# Substitutions in an antibody Fv modelled against a Pseudomonas aeruginosa SMI1/KNR4 family protein

Target sequence: MPYSRGGRFLSIGEIARESKLWSNLLNTGAFKGFKPEPQSGVAATWWSDLWIPFAANDEGDCICLDLEPAAEGAKGQVIQVWHDDGGREVLAGSFEKFVSDILR

Starting Fv, numbered sequentially along each chain: VH: QVQLVQSGAEVKKPGASVKVSCKASGYTFRFYTIHWVRQAPGQGLEWMGNINPYNGDTNYAEKFKNRVTMTRDTSISTAYMELSRLRSDDTAVYYCARGNLVVALNYWGQGTLVTVSS VL: DIVMTQSPLSLPVTPGEPASISCRSSQNLDDPDVYYVLEWYLQKPGQSPQLLIYKDSWRKSGVPDRFSGSGSGTDFTLKISRVEAEDVGVYYCFQVAKSPYTFGQGTKVEIK

In silico complex, binder last:
């Protein structure tokens, strides 16, 4: 399956807005009781403020730069965040690799 | 494929109640808000309220707060809107629509015509 | 409640020409805790409404790039750079800054 359900890259301003949206949802308890099911190397949380959402789609999903991975992960790895599923998958070990893979 | 399928048209007398259903499919029901929007004949859209299917929390427009009840049954992925003490100016098409984290009503039901006449 | 006022209410257009729809709110919609405040919908004749723009300026997937949304505060605009026959219908702005959420009264776009 493609990891994207549609989407686009975000401008710097849009990234900031997306980060604030997710942070507000986390802080107001919108994800209470949700069970994360991360891939090895991704922190076991539904959202982290150190995940920088640089792409997003109409469904509420995003792709993030992960600045605080779990022990087996790489700082700066690129992860898929689903709004309706606890899966958190590593798409690439770095932003550069992620962009390189898309352009091929 | 995401679908919202509403119950059929209804004819009611003033003073009665109506309950419209909205059955969702093609996505995980509890993660998206259901909004109810109505449209009187020849008129614009009017937001009535919403329900969070995860916990059942509702927000109602003040105009309807004392007459509307929005509920859901997660076991059958169905949302309901009940409007009581109907009057002739409640004649409208009633829509359900699926919202996400920022509202973004990107899927709508087919609409349910409710006619209130004596 | 926040009142959304659209202008014009009726917009006859010639295919291929640009069109612009204004939406003004009765209150400033800017809020440090709410970053996305406005959406745009199209209702084609005989159909349910459909989302065009959300998060102020994000085109929904599949919406042509001739549609663009802009604005902030109290003044918002939907532009269609080259109107096509399939664009006819009623356009609504919709504020999602503060519950209860409210639609504008609609702008009917039709071919003249």
């Amino acid at each position: 399956m493609p990891y994207s359900r549609g989407g686009r890259f975000l401008s710097i301003g849009e990234i900031a807005r997306e980060s604030k949206l997710w942070s507000n949802l986390l802080n107001t308890g919108a994800f209470k009781g949700f069970k994360p099911e991360p891939q090895s190397g991704v922190a076991a949380t539904w959202w982290s403020d150190l995940w920088i959402p640089f792409a997003a789609n109409d469904e509420g999903d995003c792709i993030c730069l992960d600045l605080e991975p779990a022990a087996e992960g790489a700082k700066g790895q690129v992860i898929q965040v689903w709004h309706d599923d606890g899966g958190r998958e590593v798409l690439a070990g770095s932003f550069e690799k992620f962009v390189s893979d898309i352009l091929r | 494929q995401v679908q919202l399928v509403q119950s059929g048209a209804e004819v009611k007398k003033p003073g009665a109640s109506v309950k419209v259903s909205c059955k969702a499919s093609g996505y995980t029901f509890r993660f998206y808000t259901i909004h109810w929007v109505r449209q009187a004949p020849g008129q614009g859209l009017e937001w009535m309220g919403n329900i969070n299917p995860y916990n059942g929390d509702t927000n109602y427009a003040e105009k309807f707060k004392n007459r509307v009840t929005m509920t859901r049954d997660t076991s059958i992925s169905t949302a309901y809107m009940e409007l009581s003490r109907l009057r002739s100016d409640d004649t409208a098409v009633y829509y359900c629509a699926r919202g996400n984290l920022v509202v973004a009503l990107n899927y709508w039901g087919q609409g349910t015509l409710v006619t209130v006449s004596s | 409640d926040i009142v959304m006022t659209q202008s014009p209410l009726s917009l006859p257009v010639t295919p291929g020409e640009p069109a612009s729809i204004s939406c003004r709110s009765s209150q400033n919609l800017d809020d440090p805790d709410v970053y996305y405040v406005l959406e745009w919908y199209l209702q084609k004749p005989g159909q349910s409404p459909q989302l065009l723009i959300y998060k102020d300026s994000w085109r929904k997937s599949g919406v042509p790039d001739r549609f663009s949304g802009s604005g902030s505060g109290t003044d918002f605009t939907l532009k269609i750079s080259r109107v096509e026959a399939e664009d006819v219908g009623v356009y609504y702005c919709f504020q999602v800054a503060k519950s209860p959420y409210t639609f504008g009264q609609g702008t009917k776009v039709e071919i003249k």

All structures and binding effects described here are computed predictions, not experimental measurements.

(1) Heavy F31H + light K60Y replaces a ring that rests against target F34, W46 and D84, and a lysine that grazes target D58. This variant is predicted to bind about as strongly as the starting design, which remains the running best. Heavy H31 keeps the F34 contact and hydrogen-bonds to the D84 backbone, while light Y60 lies against D58. Polar contacts lost elsewhere may offset these gains.

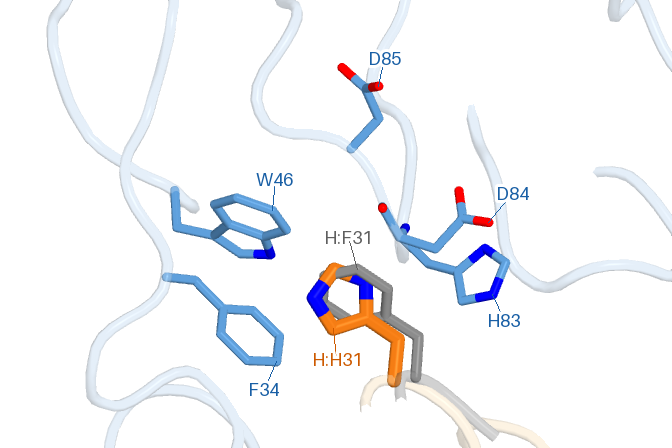
Heavy F31H with target F34, W46, H83, D84 and D85; the old side chain is gray, the new one orange and the target residues blue. In every panel, a dashed line is a polar contact in that particular model; the text counts only contacts that most of the models share.

(2) Light Y36R changes a tyrosine that lies against target R17 and hydrogen-bonds to target E18. Predicted binding versus the running best: weaker. The complex cannot be modelled reliably, although repulsion between the new arginine and target R17 is a plausible cause.

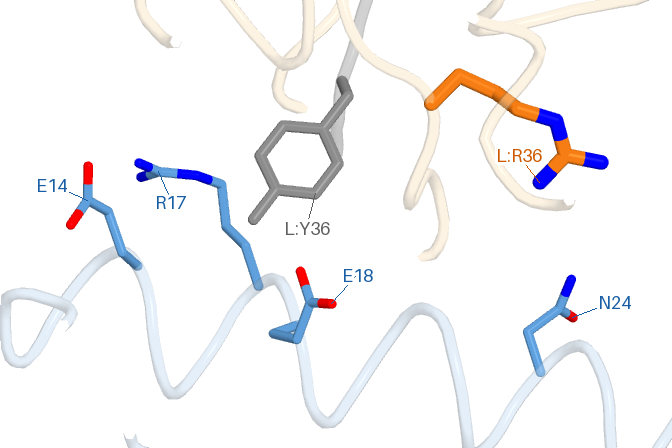
Light Y36R with target E14, R17, E18 and N24.

(3) Heavy F31L + light W58L replaces the ring against target F34, W46 and D84, and a tryptophan spanning target R8, L10, E14, E18 and A56. The variant is predicted to be a far worse binder than the running best. No dependable structure emerges. Leucine may cover these broad surfaces poorly, but the two effects cannot be separated.

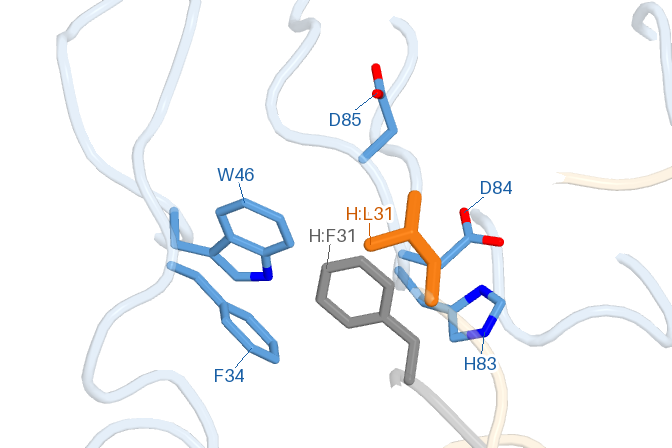
Heavy F31L with target F34, W46, H83, D84 and D85.

(4) Heavy Y32L changes a tyrosine that hydrogen-bonds to target E59 and H83 and rests against the latter. With leucine introduced, predicted affinity falls. Heavy L32 touches target H83 and D84, but its side chain cannot form hydrogen bonds, suggesting that nonpolar contact alone is insufficient at this polar site.

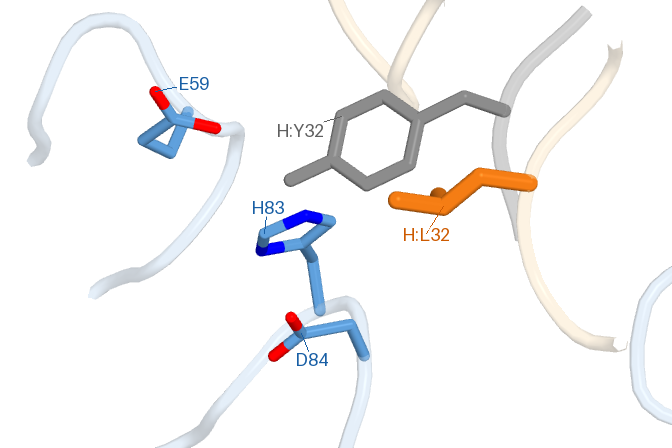
Heavy Y32L with target E59, H83 and D84.

(5) Heavy N100K + light D56W replaces an asparagine hydrogen-bonded to the target D58 backbone and an aspartate salt-bridged to target R17. Adding the pair is expected to weaken binding. Heavy K100 keeps the backbone bond and contacts target D58 and E59, while light W56 meets R17 without a complementary charge. Losing the salt bridge, along with the contacts of light Y36 to target R17 and E18, may outweigh the added packing.

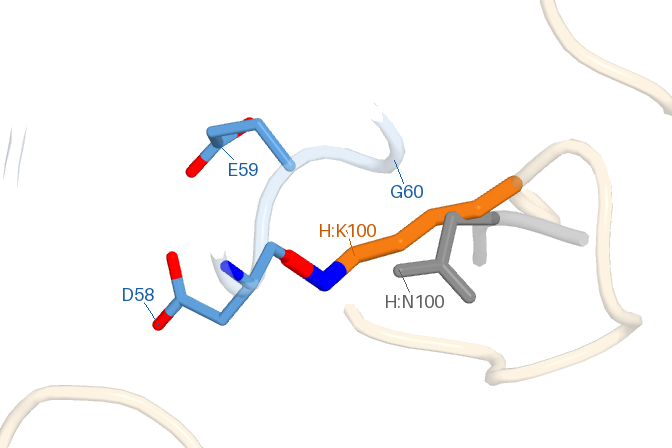
Heavy N100K with target D58, E59 and G60.

(6) Heavy N100D + heavy V102I alters the same asparagine at target D58 and a valine touching target L21. The prediction here is much weaker binding than the running best. The new contacts are uncertain. A carboxylate beside target D58 and E59 would probably be repelled, though the bulkier isoleucine could also contribute.

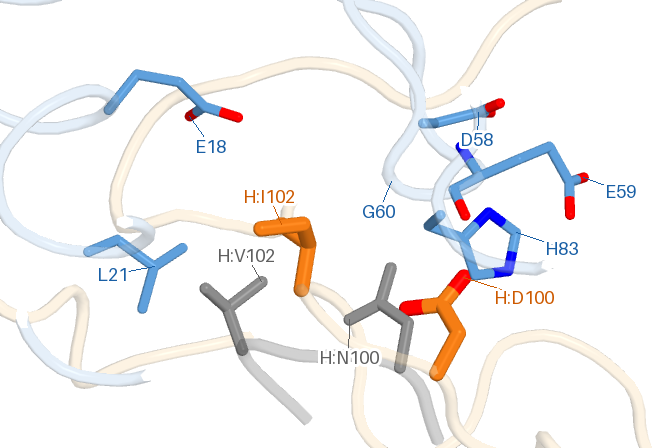
Heavy N100D + heavy V102I with target E18, L21, D58, E59, G60 and H83.

(7) Light D56E + light S61V changes the aspartate paired with target R17 and a serine that makes a backbone hydrogen bond with target D58. On evaluation, this variant is predicted to bind more weakly than the running best. Both interactions survive, and light V61 adds packing against D58, so the contacts do not explain the decline.

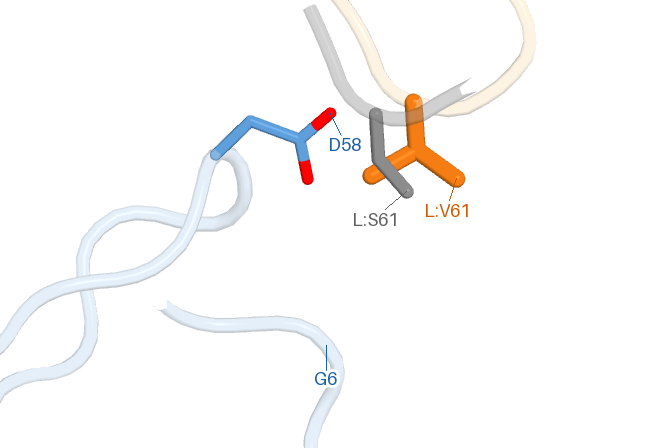
Light S61V with target G6 and D58.

(8) Light Y54N replaces a framework tyrosine that both rests against and hydrogen-bonds to target D58. Relative to the running best, modelled binding is weaker. The variant cannot be placed with confidence; asparagine may be too short to stand in for the ring.

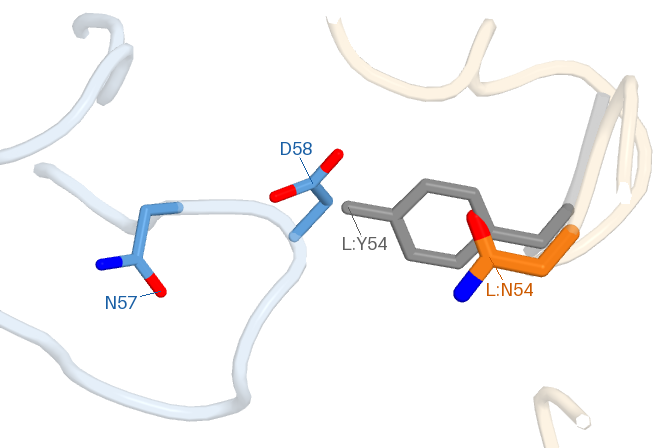
Light Y54N with target N57 and D58.

(9) Heavy L101P + heavy V103I changes two CDR-H3 residues, a leucine against target W22 and L25 and a valine with no consistent target contact. The variant is predicted to be a far better binder and becomes the running best. Heavy P101 sits against target W22, G60 and H83, and heavy I103 reaches target D58. Heavy N52 and Y54 also gain hydrogen bonds to the target backbone at A30 and K35, although some bonds elsewhere are lost. Proline may stiffen the loop in a favorable shape while isoleucine fills a gap, but neither is tested alone.

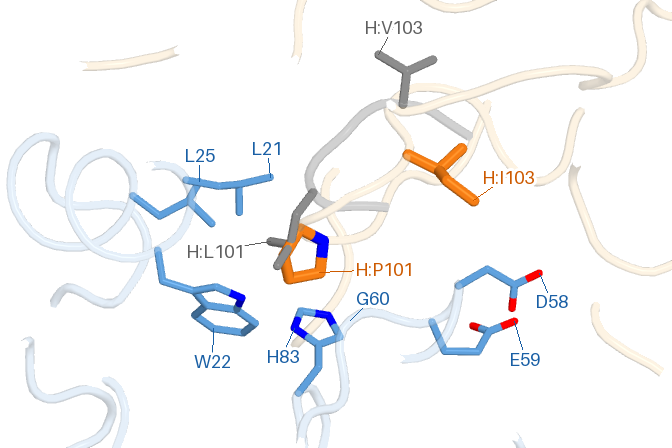
Heavy L101P + heavy V103I with target L21, W22, L25, D58, E59, G60 and H83.

(10) Light P32D replaces a CDR-L1 proline whose backbone hydrogen-bonds to target K20. With aspartate in place, computed affinity rises, and the substitution is carried forward. Light D32 has no persistent target contact, so direct interactions do not account for the gain. A freer backbone, or added negative charge in the loop facing target R17 and K20, might help.

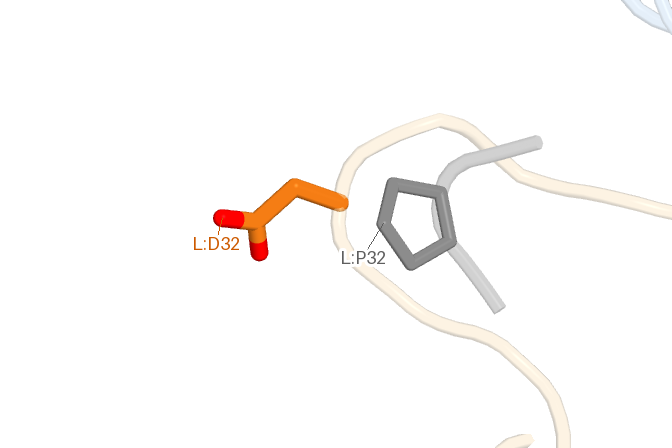
Light P32D, with no target residue near enough to be drawn.

(11) Heavy F31A changes the residue that rests against target F34, W46 and D84 and now also makes a backbone hydrogen bond with target H83. This substitution is expected to make binding much weaker. Heavy A31 retains only the F34 contact, and several CDR-H2 interactions disappear. The ring probably both fills this aromatic patch and helps seat the neighboring loop.

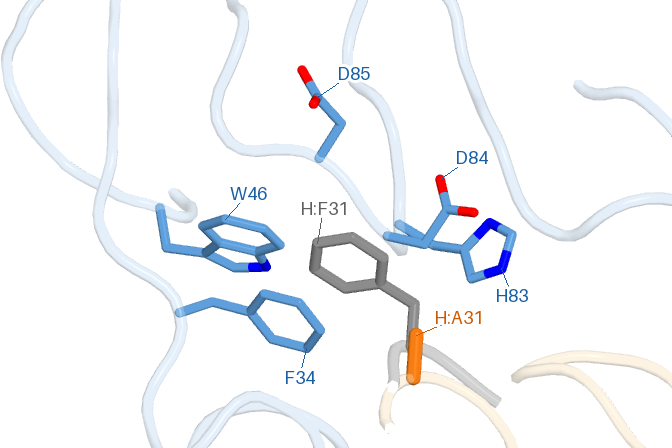
Heavy F31A with target F34, W46, H83, D84 and D85.

(12) Heavy Y32H replaces a tyrosine that now contacts target H83 and D84 and hydrogen-bonds to the latter. In this case predicted binding improves, and the variant becomes the running best. Heavy H32 lies against target H83 and hydrogen-bonds to it. A compact polar ring may fit here better than tyrosine while supplying the hydrogen bonding that leucine lacks.

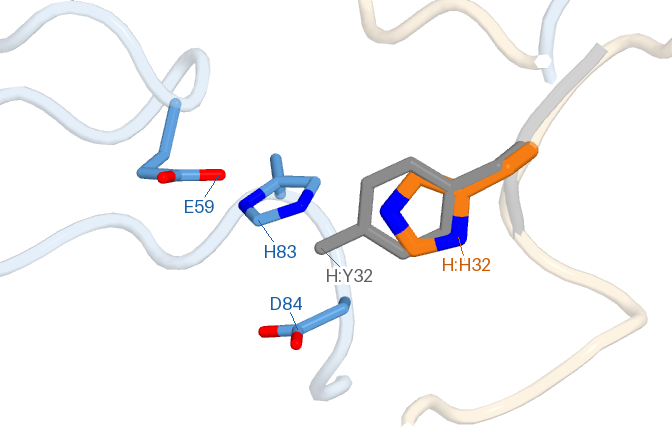
Heavy Y32H with target E59, H83 and D84.

(13) Heavy P101A + light D33E alters the proline against target W22, G60 and H83, and an aspartate that holds target R17 through a salt bridge and a backbone hydrogen bond. This variant is computed to bind far more weakly than the running best. Heavy A101 keeps only W22, and light E33 leaves R17 and merely brushes target K20. Either loss could be responsible; the second suggests that side-chain length matters as well as charge.

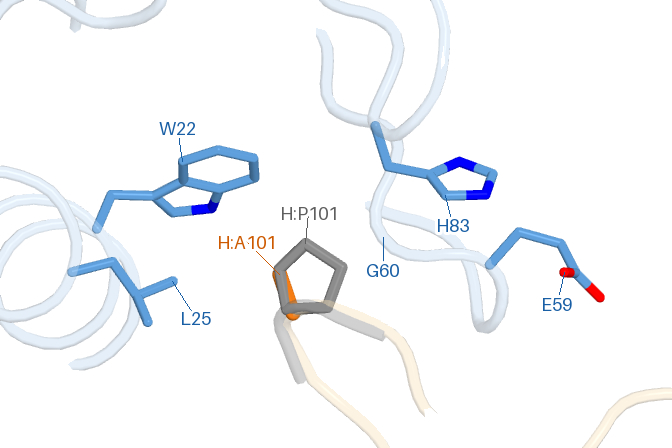
Heavy P101A with target W22, L25, E59, G60 and H83.

(14) Light Y54L replaces the framework tyrosine, which now rests against target D58 without a hydrogen bond. Predicted binding versus the running best: much weaker. Leucine still touches D58, but heavy N52, Y54 and N55 lose their bonds to the target backbone. Together with the asparagine variant, this suggests that the tyrosine helps set the orientation of the whole Fv.

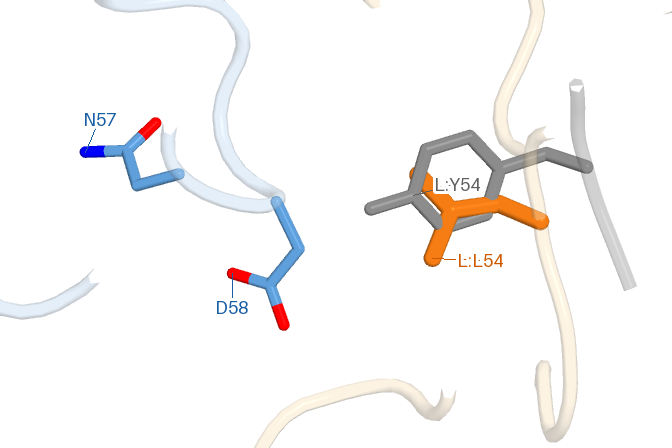
Light Y54L with target N57 and D58.

(15) Light Y35F changes a tyrosine that lies along target K20 and makes a backbone hydrogen bond with target R17. The variant is predicted to be about as good a binder as the running best and is not retained. Light F35 keeps the K20 contact but not the backbone bond, so neither that bond nor the hydroxyl appears essential.

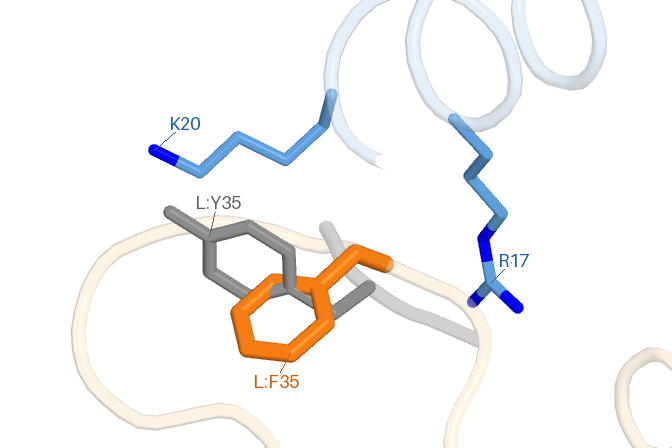
Light Y35F with target R17 and K20.

(16) Heavy F31M + heavy H32Y replaces the ring against target F34, W46 and D84 and returns the histidine bonded to target H83 to tyrosine. With both introduced, modelled affinity falls sharply. Both positions keep their partners, yet CDR-H2 loses hydrogen bonds to the target backbone. The reversion undoes an earlier gain, and flexible methionine may brace the site less well than a ring, but their shares are unresolved.

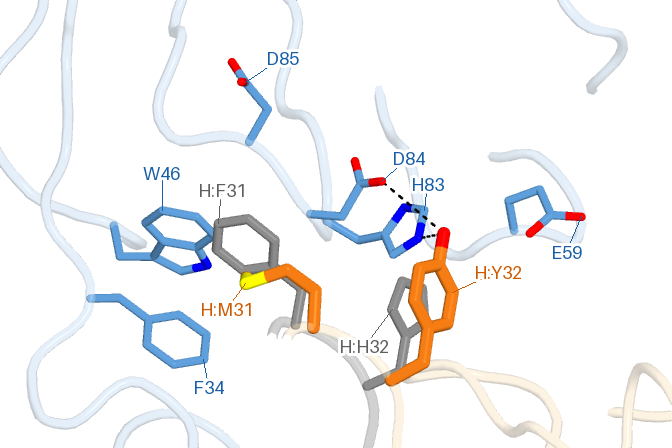
Heavy F31M + heavy H32Y with target F34, W46, E59, H83, D84 and D85.

(17) Light V34Q changes a valine in contact with target K20. The substitution is expected to make little difference to binding, and the running best stands. Light Q34 only skims target R17 and K20, suggesting that the valine contact contributes little.

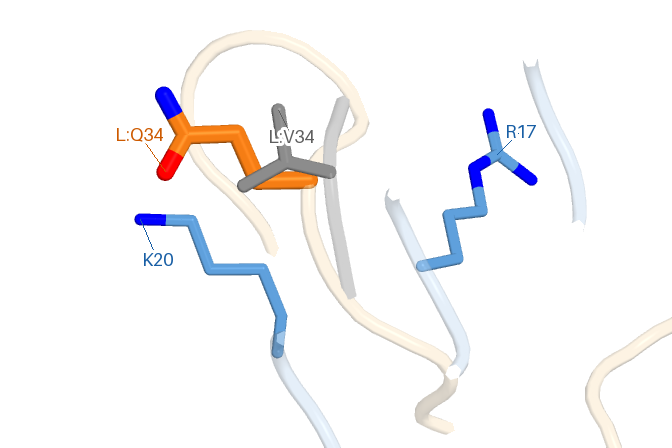
Light V34Q with target R17 and K20.

The best design overall is variant 12, which carries heavy Y32H + heavy L101P + heavy V103I + light P32D. Its interface is modelled with confidence, and it is predicted to bind far better than the starting Fv.

Final sequence: VH: QVQLVQSGAEVKKPGASVKVSCKASGYTFRFHTIHWVRQAPGQGLEWMGNINPYNGDTNYAEKFKNRVTMTRDTSISTAYMELSRLRSDDTAVYYCARGNPVIALNYWGQGTLVTVSS VL: DIVMTQSPLSLPVTPGEPASISCRSSQNLDDDDVYYVLEWYLQKPGQSPQLLIYKDSWRKSGVPDRFSGSGSGTDFTLKISRVEAEDVGVYYCFQVAKSPYTFGQGTKVEIK

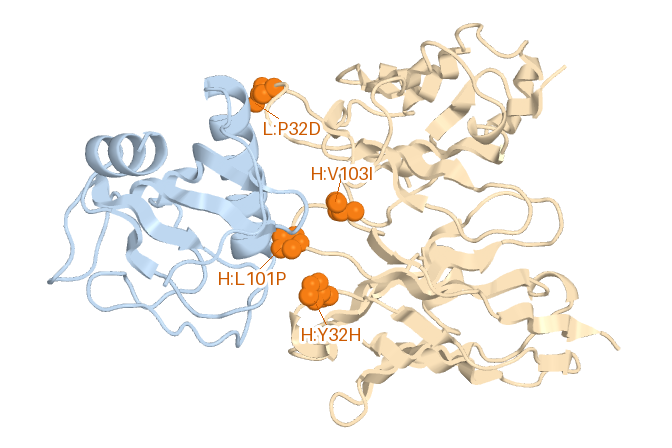
The whole final complex, with the target pale blue, the binder pale orange and the side chains that differ from the start as orange spheres.

In the heavy chain, the predictions favor an aromatic ring at position 31 against target F34 and W46, and a small polar ring at 32 against target H83. In CDR-H3 they favor neutral asparagine at 100, bonded to the backbone of target D58 and E59, and the combination of proline at 101 and isoleucine at 103, covering target W22, G60, H83 and D58. Hydrogen bonds from CDR-H2 to the target backbone between A30 and K35 accompany the best designs.

In the light chain, the favored design presents aspartates at 30 and 33 to target R17, lysine at 55 to target E18, tyrosines at 36 and 54 to target R17 and D58 respectively, and tryptophan at 58 to target R8, L10 and E14. Light 34 and 35 tolerate the substitutions tried. The predictions argue against alanine at heavy 31, leucine at heavy 32, arginine at light 36 and smaller, nonaromatic residues at light 54. With less certainty, because the evidence comes from paired substitutions, they also disfavor either charge at heavy 100, a longer acid at light 33 and loss of the broad ring at light 58.